User: The target is the ferrous iron transporter FeoA-like domain-containing protein from Flammeovirga, and the binder is a nanobody.
Target sequence: MISLDTLPIGVVGIISEFSDKVVGSRLIELGLYPGKRIQVVRKAPFNGGLYIKSDKNAFAIGLTEAKSVFTTTD
Starting binder sequence: QVQLQESGGGLVQAGGSLRLSCAGSGRFFLFSTLAWFRQAPGKEREFVSSISWKRGSEVYRDSVKGRFTIARDNAANAVYLQMNSLKPEDTAVYYCAAPRKRQGNYYWGQGTQVTVSS

Predicted structure:
Amino acid sequence: MISLDTLPIGVVGIISEFSDKVVGSRLIELGLYPGKRIQVVRKAPFNGGLYIKSDKNAFAIGLTEAKSVFTTTD
Amino acid sequence: QVQLQESGGGLVQAGGSLRLSCAGSGRFFLFSTLAWFRQAPGKEREFVSSISWKRGSEVYRDSVKGRFTIARDNAANAVYLQMNSLKPEDTAVYYCAAPRKRQGNYYWGQGTQVTVSS
């Protein structure tokens, strides 16, 4: 299980859990809940965050928030 | 084969309570996040709550926080959803679900109807 900020670009992860309840609540309302497939599309320069996708939708997420999102890759 | 069976649904007045149960077969219950979803007529199925296998972390949709409580009983291979302070907007078919690790989709139960009258 690895955090979203460490998921390599192009690798599909499955959201497993959140260590931050506020971040988790926000992501769930966007449709990013446990069991969802997620992928990092691009990393912004200068630690500017991650561009991620799930299904047909894309989102921006900060590095600090991404550290609280845990995924599995198997 | 993995099977999930929901029970505990019914008709209740607004402000009332219900406790849903999901019993499962197969070993995936020991290794998966367990979740409840619901689907109201004419709407898409939406996530309600989950409990993680490893940490026991509980996650709730904002609209049910403070009213619903998810719990897991590993000895019974079961998960429960305690629903208090029910509102008419909670009316839906409730589904128990377990994520499939390799495919990013779910095993689904058959659903149990919850109807909250005003």

Model: Every structure and every outcome discussed here is computed, resting on a model's own judgement of the interface; nothing has been measured.

User: Trial 1 is K54R. K54 is in the binder's CDR2 and has no steady contact with the target. Is this variant predicted to bind better or worse than the starting design?

Model: Neither; predicted binding stays about the same, so the starting design remains the current lead. R54, counting straight along the chain, only grazes the target's M1 and E17. Lysine and arginine are both long and positive, so little probably changes at this edge.

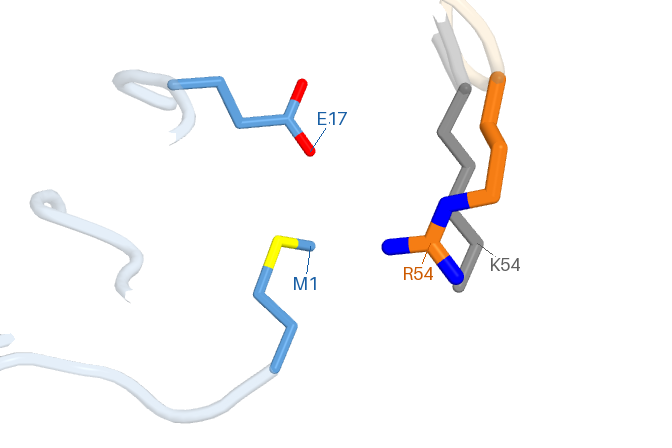
Close-up of K54R, with the old side chain in gray, the new one in orange and the target's M1 and E17 in blue. Here and below, any dashes link polar atoms that lie close in one sampled model; the text counts only contacts that most of the models share.

User: Trial 2 joins S50F/Y106R. S50, in CDR2, lightly touches the target's P34. Y106, in CDR3, lies against Y33 and G35, and its side chain hydrogen-bonds to the backbone of P34. Would the pair be expected to raise or lower binding?

Model: Lower it, by a large margin, in the model's view. The current lead stays. The model finds no placement it trusts, so there are no new contacts to read. One plausible reason is that arginine gives up the aromatic ring beside Y33, but S50F changes at the same time and the blame can't be divided.

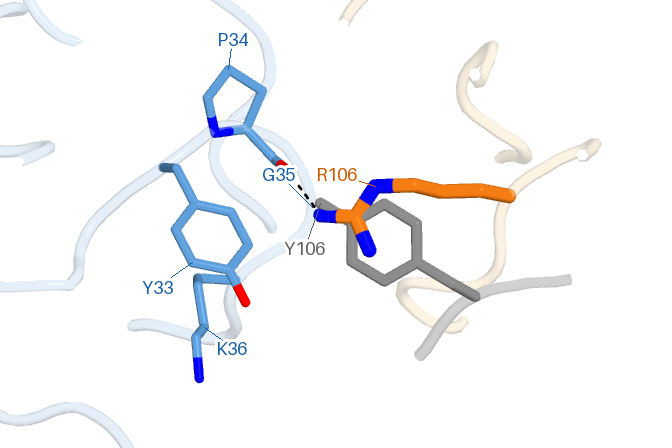
Close-up of Y106R, with the target's Y33, P34, G35 and K36.

User: Trial 3 is S52E/G104Q. S52, in CDR2, hydrogen-bonds to the target's E17 and rests against it. G104, in CDR3, brushes I14, G35 and R37. Is this variant a stronger binder than the current lead, or a weaker one?

Model: A much weaker one, by prediction, and it is not carried forward. Again the model offers no reliable pose. S52E would put a negative charge beside the negative E17, a likely problem, though this pair alone can't show whether G104Q also hurts.

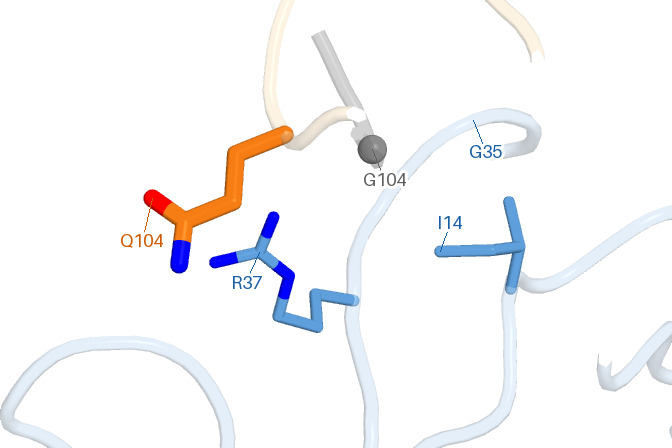
Close-up of G104Q, the variant laid onto the earlier design's pose, with the target's I14, G35 and R37.

User: Trial 4 tests S52E alone, so the serine that bonds to the target's E17 is again replaced. Better or worse than the current lead?

Model: Far worse, the model predicts, and the current lead is unchanged. No dependable pose emerges here either. With G104 left alone, S52E is enough to cause a large predicted loss, which fits repulsion between two acidic side chains. G104Q remains unjudged.

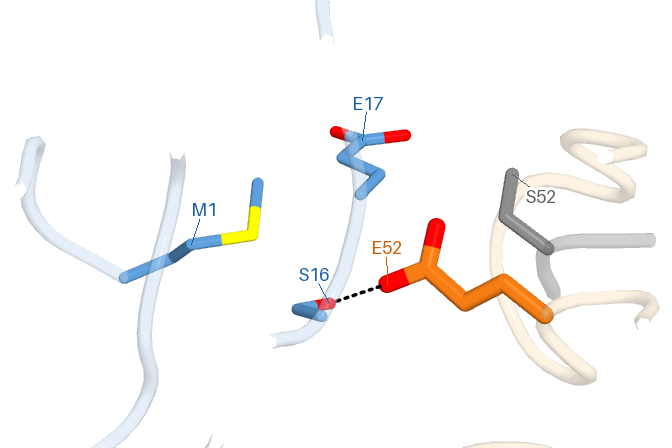
Close-up of S52E, with the target's M1, S16 and E17.

User: Trial 5 is V59Y. V59, in CDR2, sits against the target's F18 and I28. Would tyrosine be expected to raise or lower binding?

Model: Raise it, and by a lot, on the model's estimate. V59Y is carried forward as the current lead. Y59 keeps F18 and I28, adds P34, and hydrogen-bonds to E17 and to the backbone of F18. R55 loses its salt bridge with E17, yet the prediction still improves greatly. Tyrosine probably suits this spot because it is both large and aromatic and carries a polar hydroxyl.

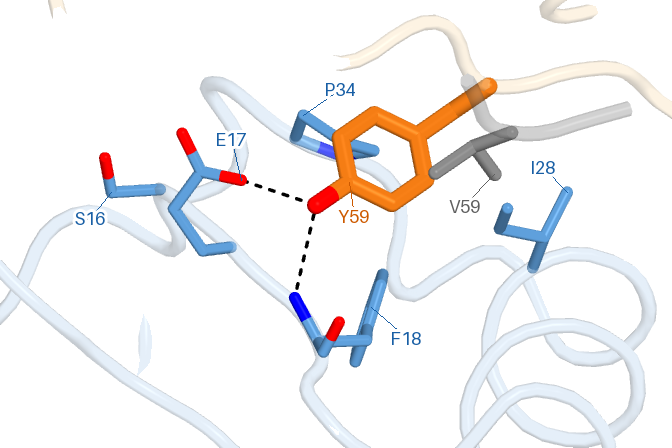
Close-up of V59Y, with the target's S16, E17, F18, I28 and P34.

User: Trial 6 combines R55V/R102N. R55, in CDR2, now has only slight contact with the target's E17, and R102, in CDR3, just reaches D74. Stronger or weaker than the current lead?

Model: Much weaker, as predicted, so the lead stands. V55 still rests against E17, while N102 makes only faint contact with T73 and D74. These contacts don't explain so large a drop. Both mutations remove a positive charge near an acidic target residue, which may contribute, but neither was isolated.

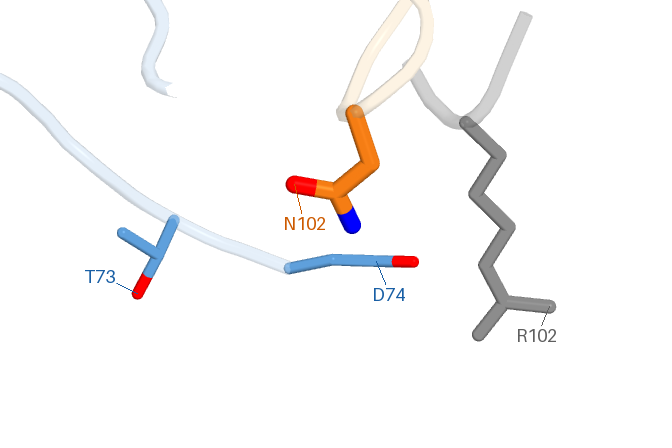
Close-up of R102N, the old binder laid onto the new pose, with the target's T73 and D74.

User: Trial 7 is P99Y/G104R, both in CDR3. P99 lightly touches the target's G35, and G104 lightly touches R37. Is predicted binding better or worse?

Model: Better, according to the model, and both mutations are carried into a new current lead. Y99 lies against I14 and G35, and R104 forms a salt bridge with D74. A larger aromatic surface and a pairing of opposite charges are both plausible reasons, but the gain belongs to the pair.

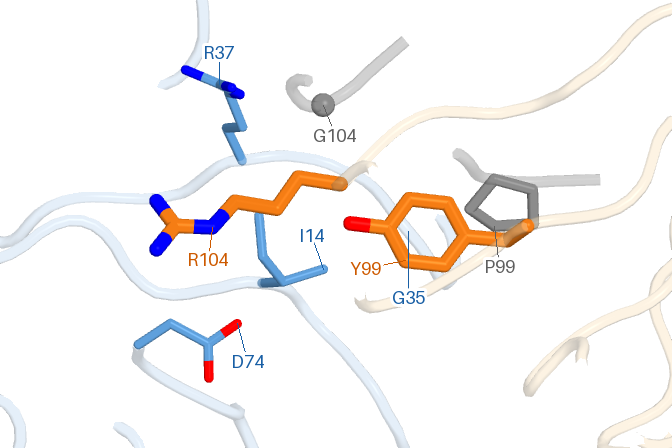
Close-up of P99Y and G104R, the old binder laid onto the new pose, with the target's I14, G35, R37 and D74.

User: Trial 8 is R104K, at the position that now forms a salt bridge with the target's D74. Would lysine raise or lower binding?

Model: Neither; the model expects it to leave binding about unchanged, and R104 stays in the lead. K104 keeps the salt bridge and the contact with D74. What seems to matter is a long, positive side chain, not arginine in particular.

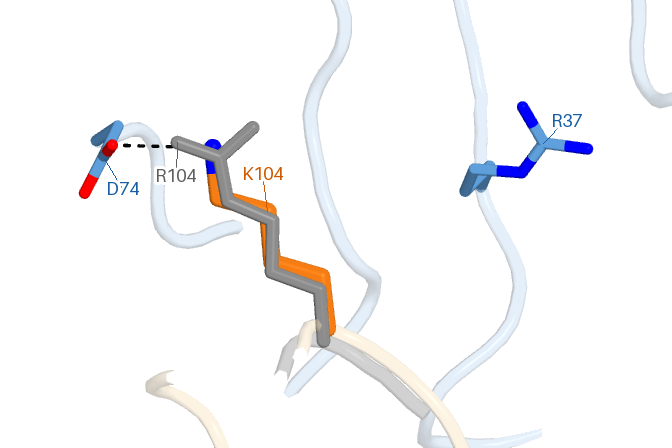
Close-up of R104K, with the target's R37 and D74.

User: Trial 9 pairs R55W/Y59L. R55 rests against the target's E17. Y59 hydrogen-bonds to E17 and the backbone of F18, and also covers F18, I28 and P34. A stronger binder than the current lead, or a weaker one?

Model: A weaker one, the prediction says, and the lead is kept. W55 hydrogen-bonds to E17 and also meets S19. L59 still covers F18 and I28 and reaches K21, but loses P34 and both hydrogen bonds; the binder's S52 and S57 lose theirs to E17 as well. Leucine has no polar group to replace the tyrosine's hydroxyl, a likely part of the loss, though R55W came with it.

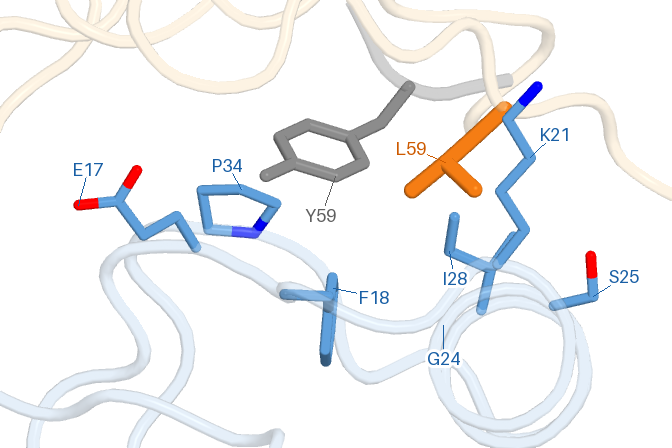
Close-up of Y59L, with the target's E17, F18, K21, G24, S25, I28 and P34.

User: Trial 10 is F31A/Y59V. F31, in CDR1, has no steady target contact; Y59 has the E17, F18, I28 and P34 contacts just described. Better or worse?

Model: Far worse, by the model's reckoning, and nothing is carried forward. V59 keeps only F18 and I28, and A31 still has no steady contact. R55 regains its salt bridge with E17, but S52 and S57 lose their hydrogen bonds there. Y59V undoes the mutation that helped alone in trial 5, so it probably accounts for much of the drop; F31A's share is unknown.

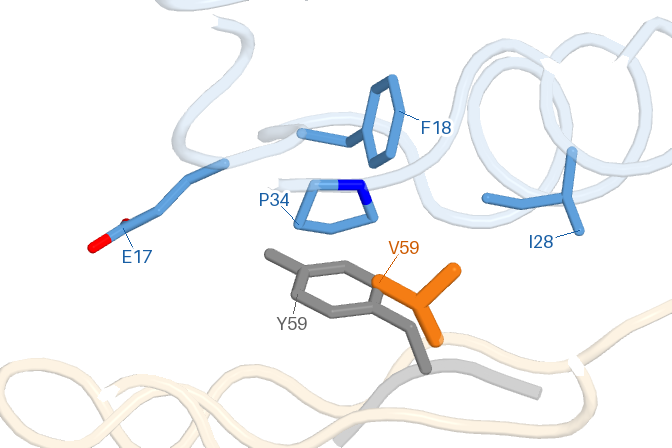
Close-up of Y59V, with the target's E17, F18, I28 and P34.

User: Trial 11 is Y59E/Y106N. Y59 has the same contacts as before, and Y106 lies against the target's Y33 and bonds to the backbone of P34. Would this raise or lower binding?

Model: Lower it severely, the model expects, leaving the lead in place. It gives no pose worth reading. Glutamate at 59 would bring negative charge near E17, a likely fault, but Y106N also removes an aromatic ring, and the two aren't separated.

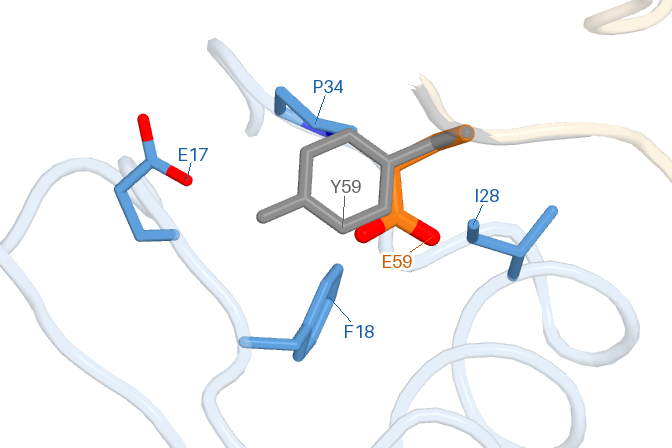
Close-up of Y59E, the variant laid onto the earlier design's pose, with the target's E17, F18, I28 and P34.

User: Trial 12 is T33L/S50K. T33, in CDR1, and S50 both make slight contact with the target's P34. Stronger or weaker than the current lead?

Model: Much weaker, in the computed ranking, and the lead doesn't change. The pose is again too uncertain to yield contacts. A long, charged lysine may fit poorly where a small serine sat near a proline, but T33L can't be cleared or blamed from this pair.

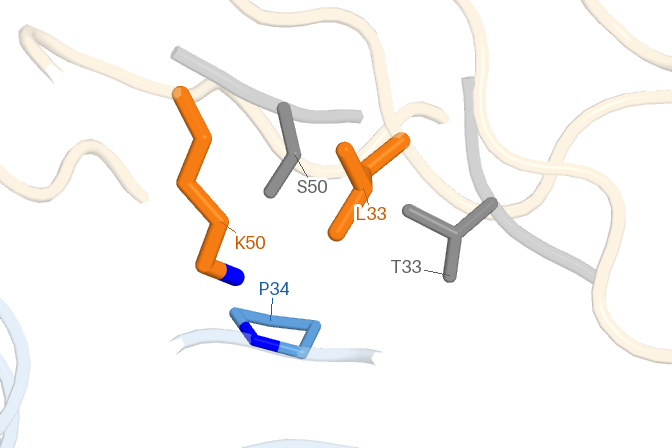
Close-up of T33L and S50K, with the target's P34.

User: Trial 13 is R55H/Y99S. R55 rests against the target's E17, and Y99 against I14 and G35. Better or worse than the current lead?

Model: Worse, the model predicts, so neither mutation is kept. H55 still meets E17, but S99 loses I14 and only skims G35, while Y106 picks up contact with G35. The small serine offers less surface than tyrosine, a likely reason, though R55H may also play a part.

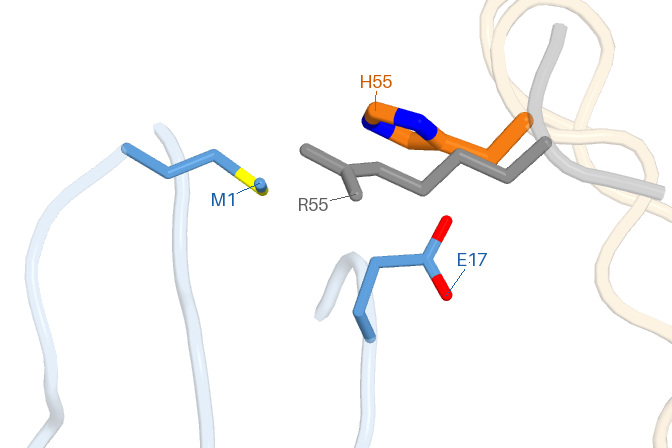
Close-up of R55H, with the target's M1 and E17.

User: Trial 14 is S50E/Y106V. S50 slightly touches the target's P34; Y106 lies against Y33 and bonds to the backbone of P34. Would binding be expected to rise or fall?

Model: Fall, and steeply, on the model's estimate; the lead stays. No trustworthy pose comes back. Valine has neither the ring nor the hydroxyl of Y106, which plausibly hurts, but S50E changes alongside it, so the cause stays open.

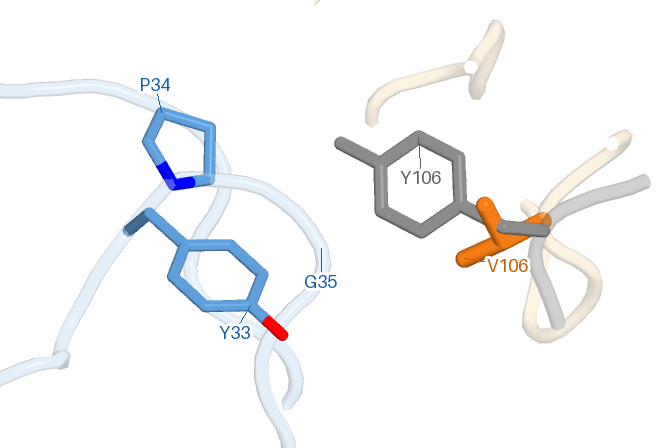
Close-up of Y106V, with the target's Y33, P34 and G35.

User: Trial 15 is T33F/K101R. T33 slightly touches the target's P34, and K101, in CDR3, slightly touches T72. A stronger binder than the current lead, or a weaker one?

Model: A stronger one, by prediction, and both mutations enter the new current lead. F33 spreads over S16, P34 and G35, and R101 forms a salt bridge with D74. Added aromatic surface and opposite charges would both fit the gain, which can't be split between them.

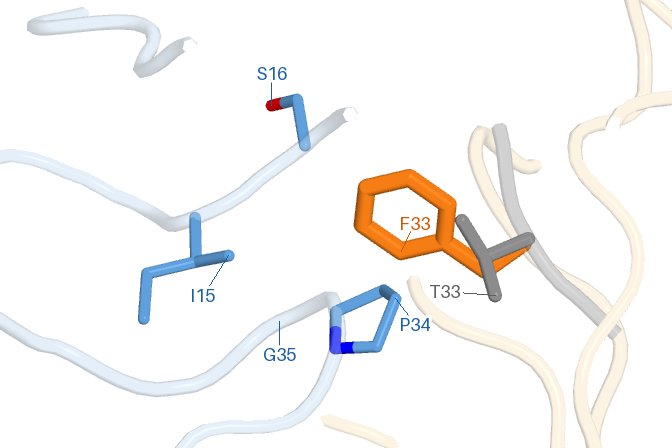
Close-up of T33F, with the target's I15, S16, P34 and G35.

User: Trial 16 is S32R/R55L. S32, in CDR1, has no steady target contact, and R55 touches the target's M1 and E17. Better or worse?

Model: Neither; predicted binding is about the same, and the current lead is retained. R32 hydrogen-bonds to T72 and rests against it, while L55 keeps E17 but loses M1. A small gain and a small loss may cancel out.

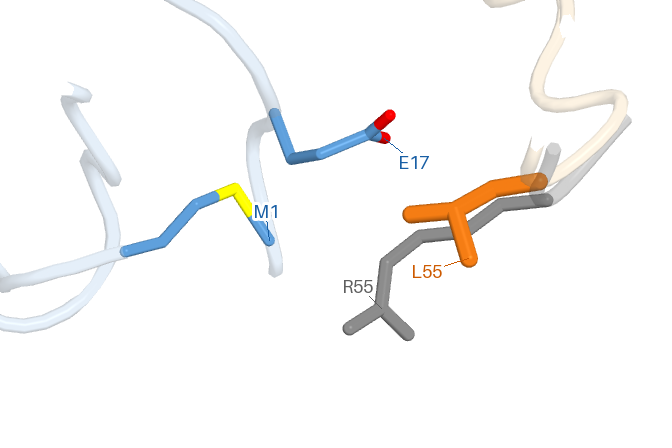
Close-up of R55L, with the target's M1 and E17.

User: Which design is best overall, and what does it teach about this target?

Model: The best is the lead from trial 15, which carries T33F, V59Y, P99Y, K101R and G104R. It is predicted to bind far better than the starting design, with a confidently modelled interface.
Final binder sequence: QVQLQESGGGLVQAGGSLRLSCAGSGRFFLFSFLAWFRQAPGKEREFVSSISWKRGSEYYRDSVKGRFTIARDNAANAVYLQMNSLKPEDTAVYYCAAYRRRQRNYYWGQGTQVTVSS

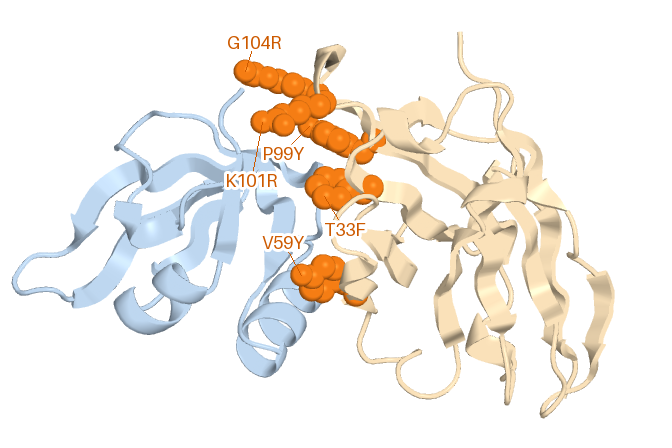
The whole final complex, with the target in pale blue, the binder in pale orange and the side chains that differ from the start as orange spheres.

The clearest lesson is at position 59. The predictions favor a tyrosine there, which covers the target's F18, I28 and P34 and also hydrogen-bonds to E17 and the backbone of F18. Valine is much poorer, and leucine and glutamate appear only in losing pairs.

Around the acidic E17, they favor small, polar S52 and warn firmly against glutamate there. S57 also bonds to E17, but was never varied. Position 55 is less clear: leucine came in a neutral pair, while valine, tryptophan and histidine came in losing ones.

Near P34 and G35, aromatic side chains look favored at 33, 99 and 106. Y106 is best kept, since arginine, asparagine and valine all came in heavily losing pairs. S50 is also safest left small: phenylalanine, lysine and glutamate all came in heavily losing pairs, though never alone.

At D74, the predictions favor positive charge at 101 and 104, with lysine about as good as arginine at 104. On the framework, R61 pairs with E29, K65 bonds to S25, and F37 and F47 cover Y33, with F47 also reaching I28 and P34. None of these four was tested, so keeping them is the cautious choice. Above all, the predictions favor avoiding acidic side chains near E17 and keeping the aromatic contacts around P34.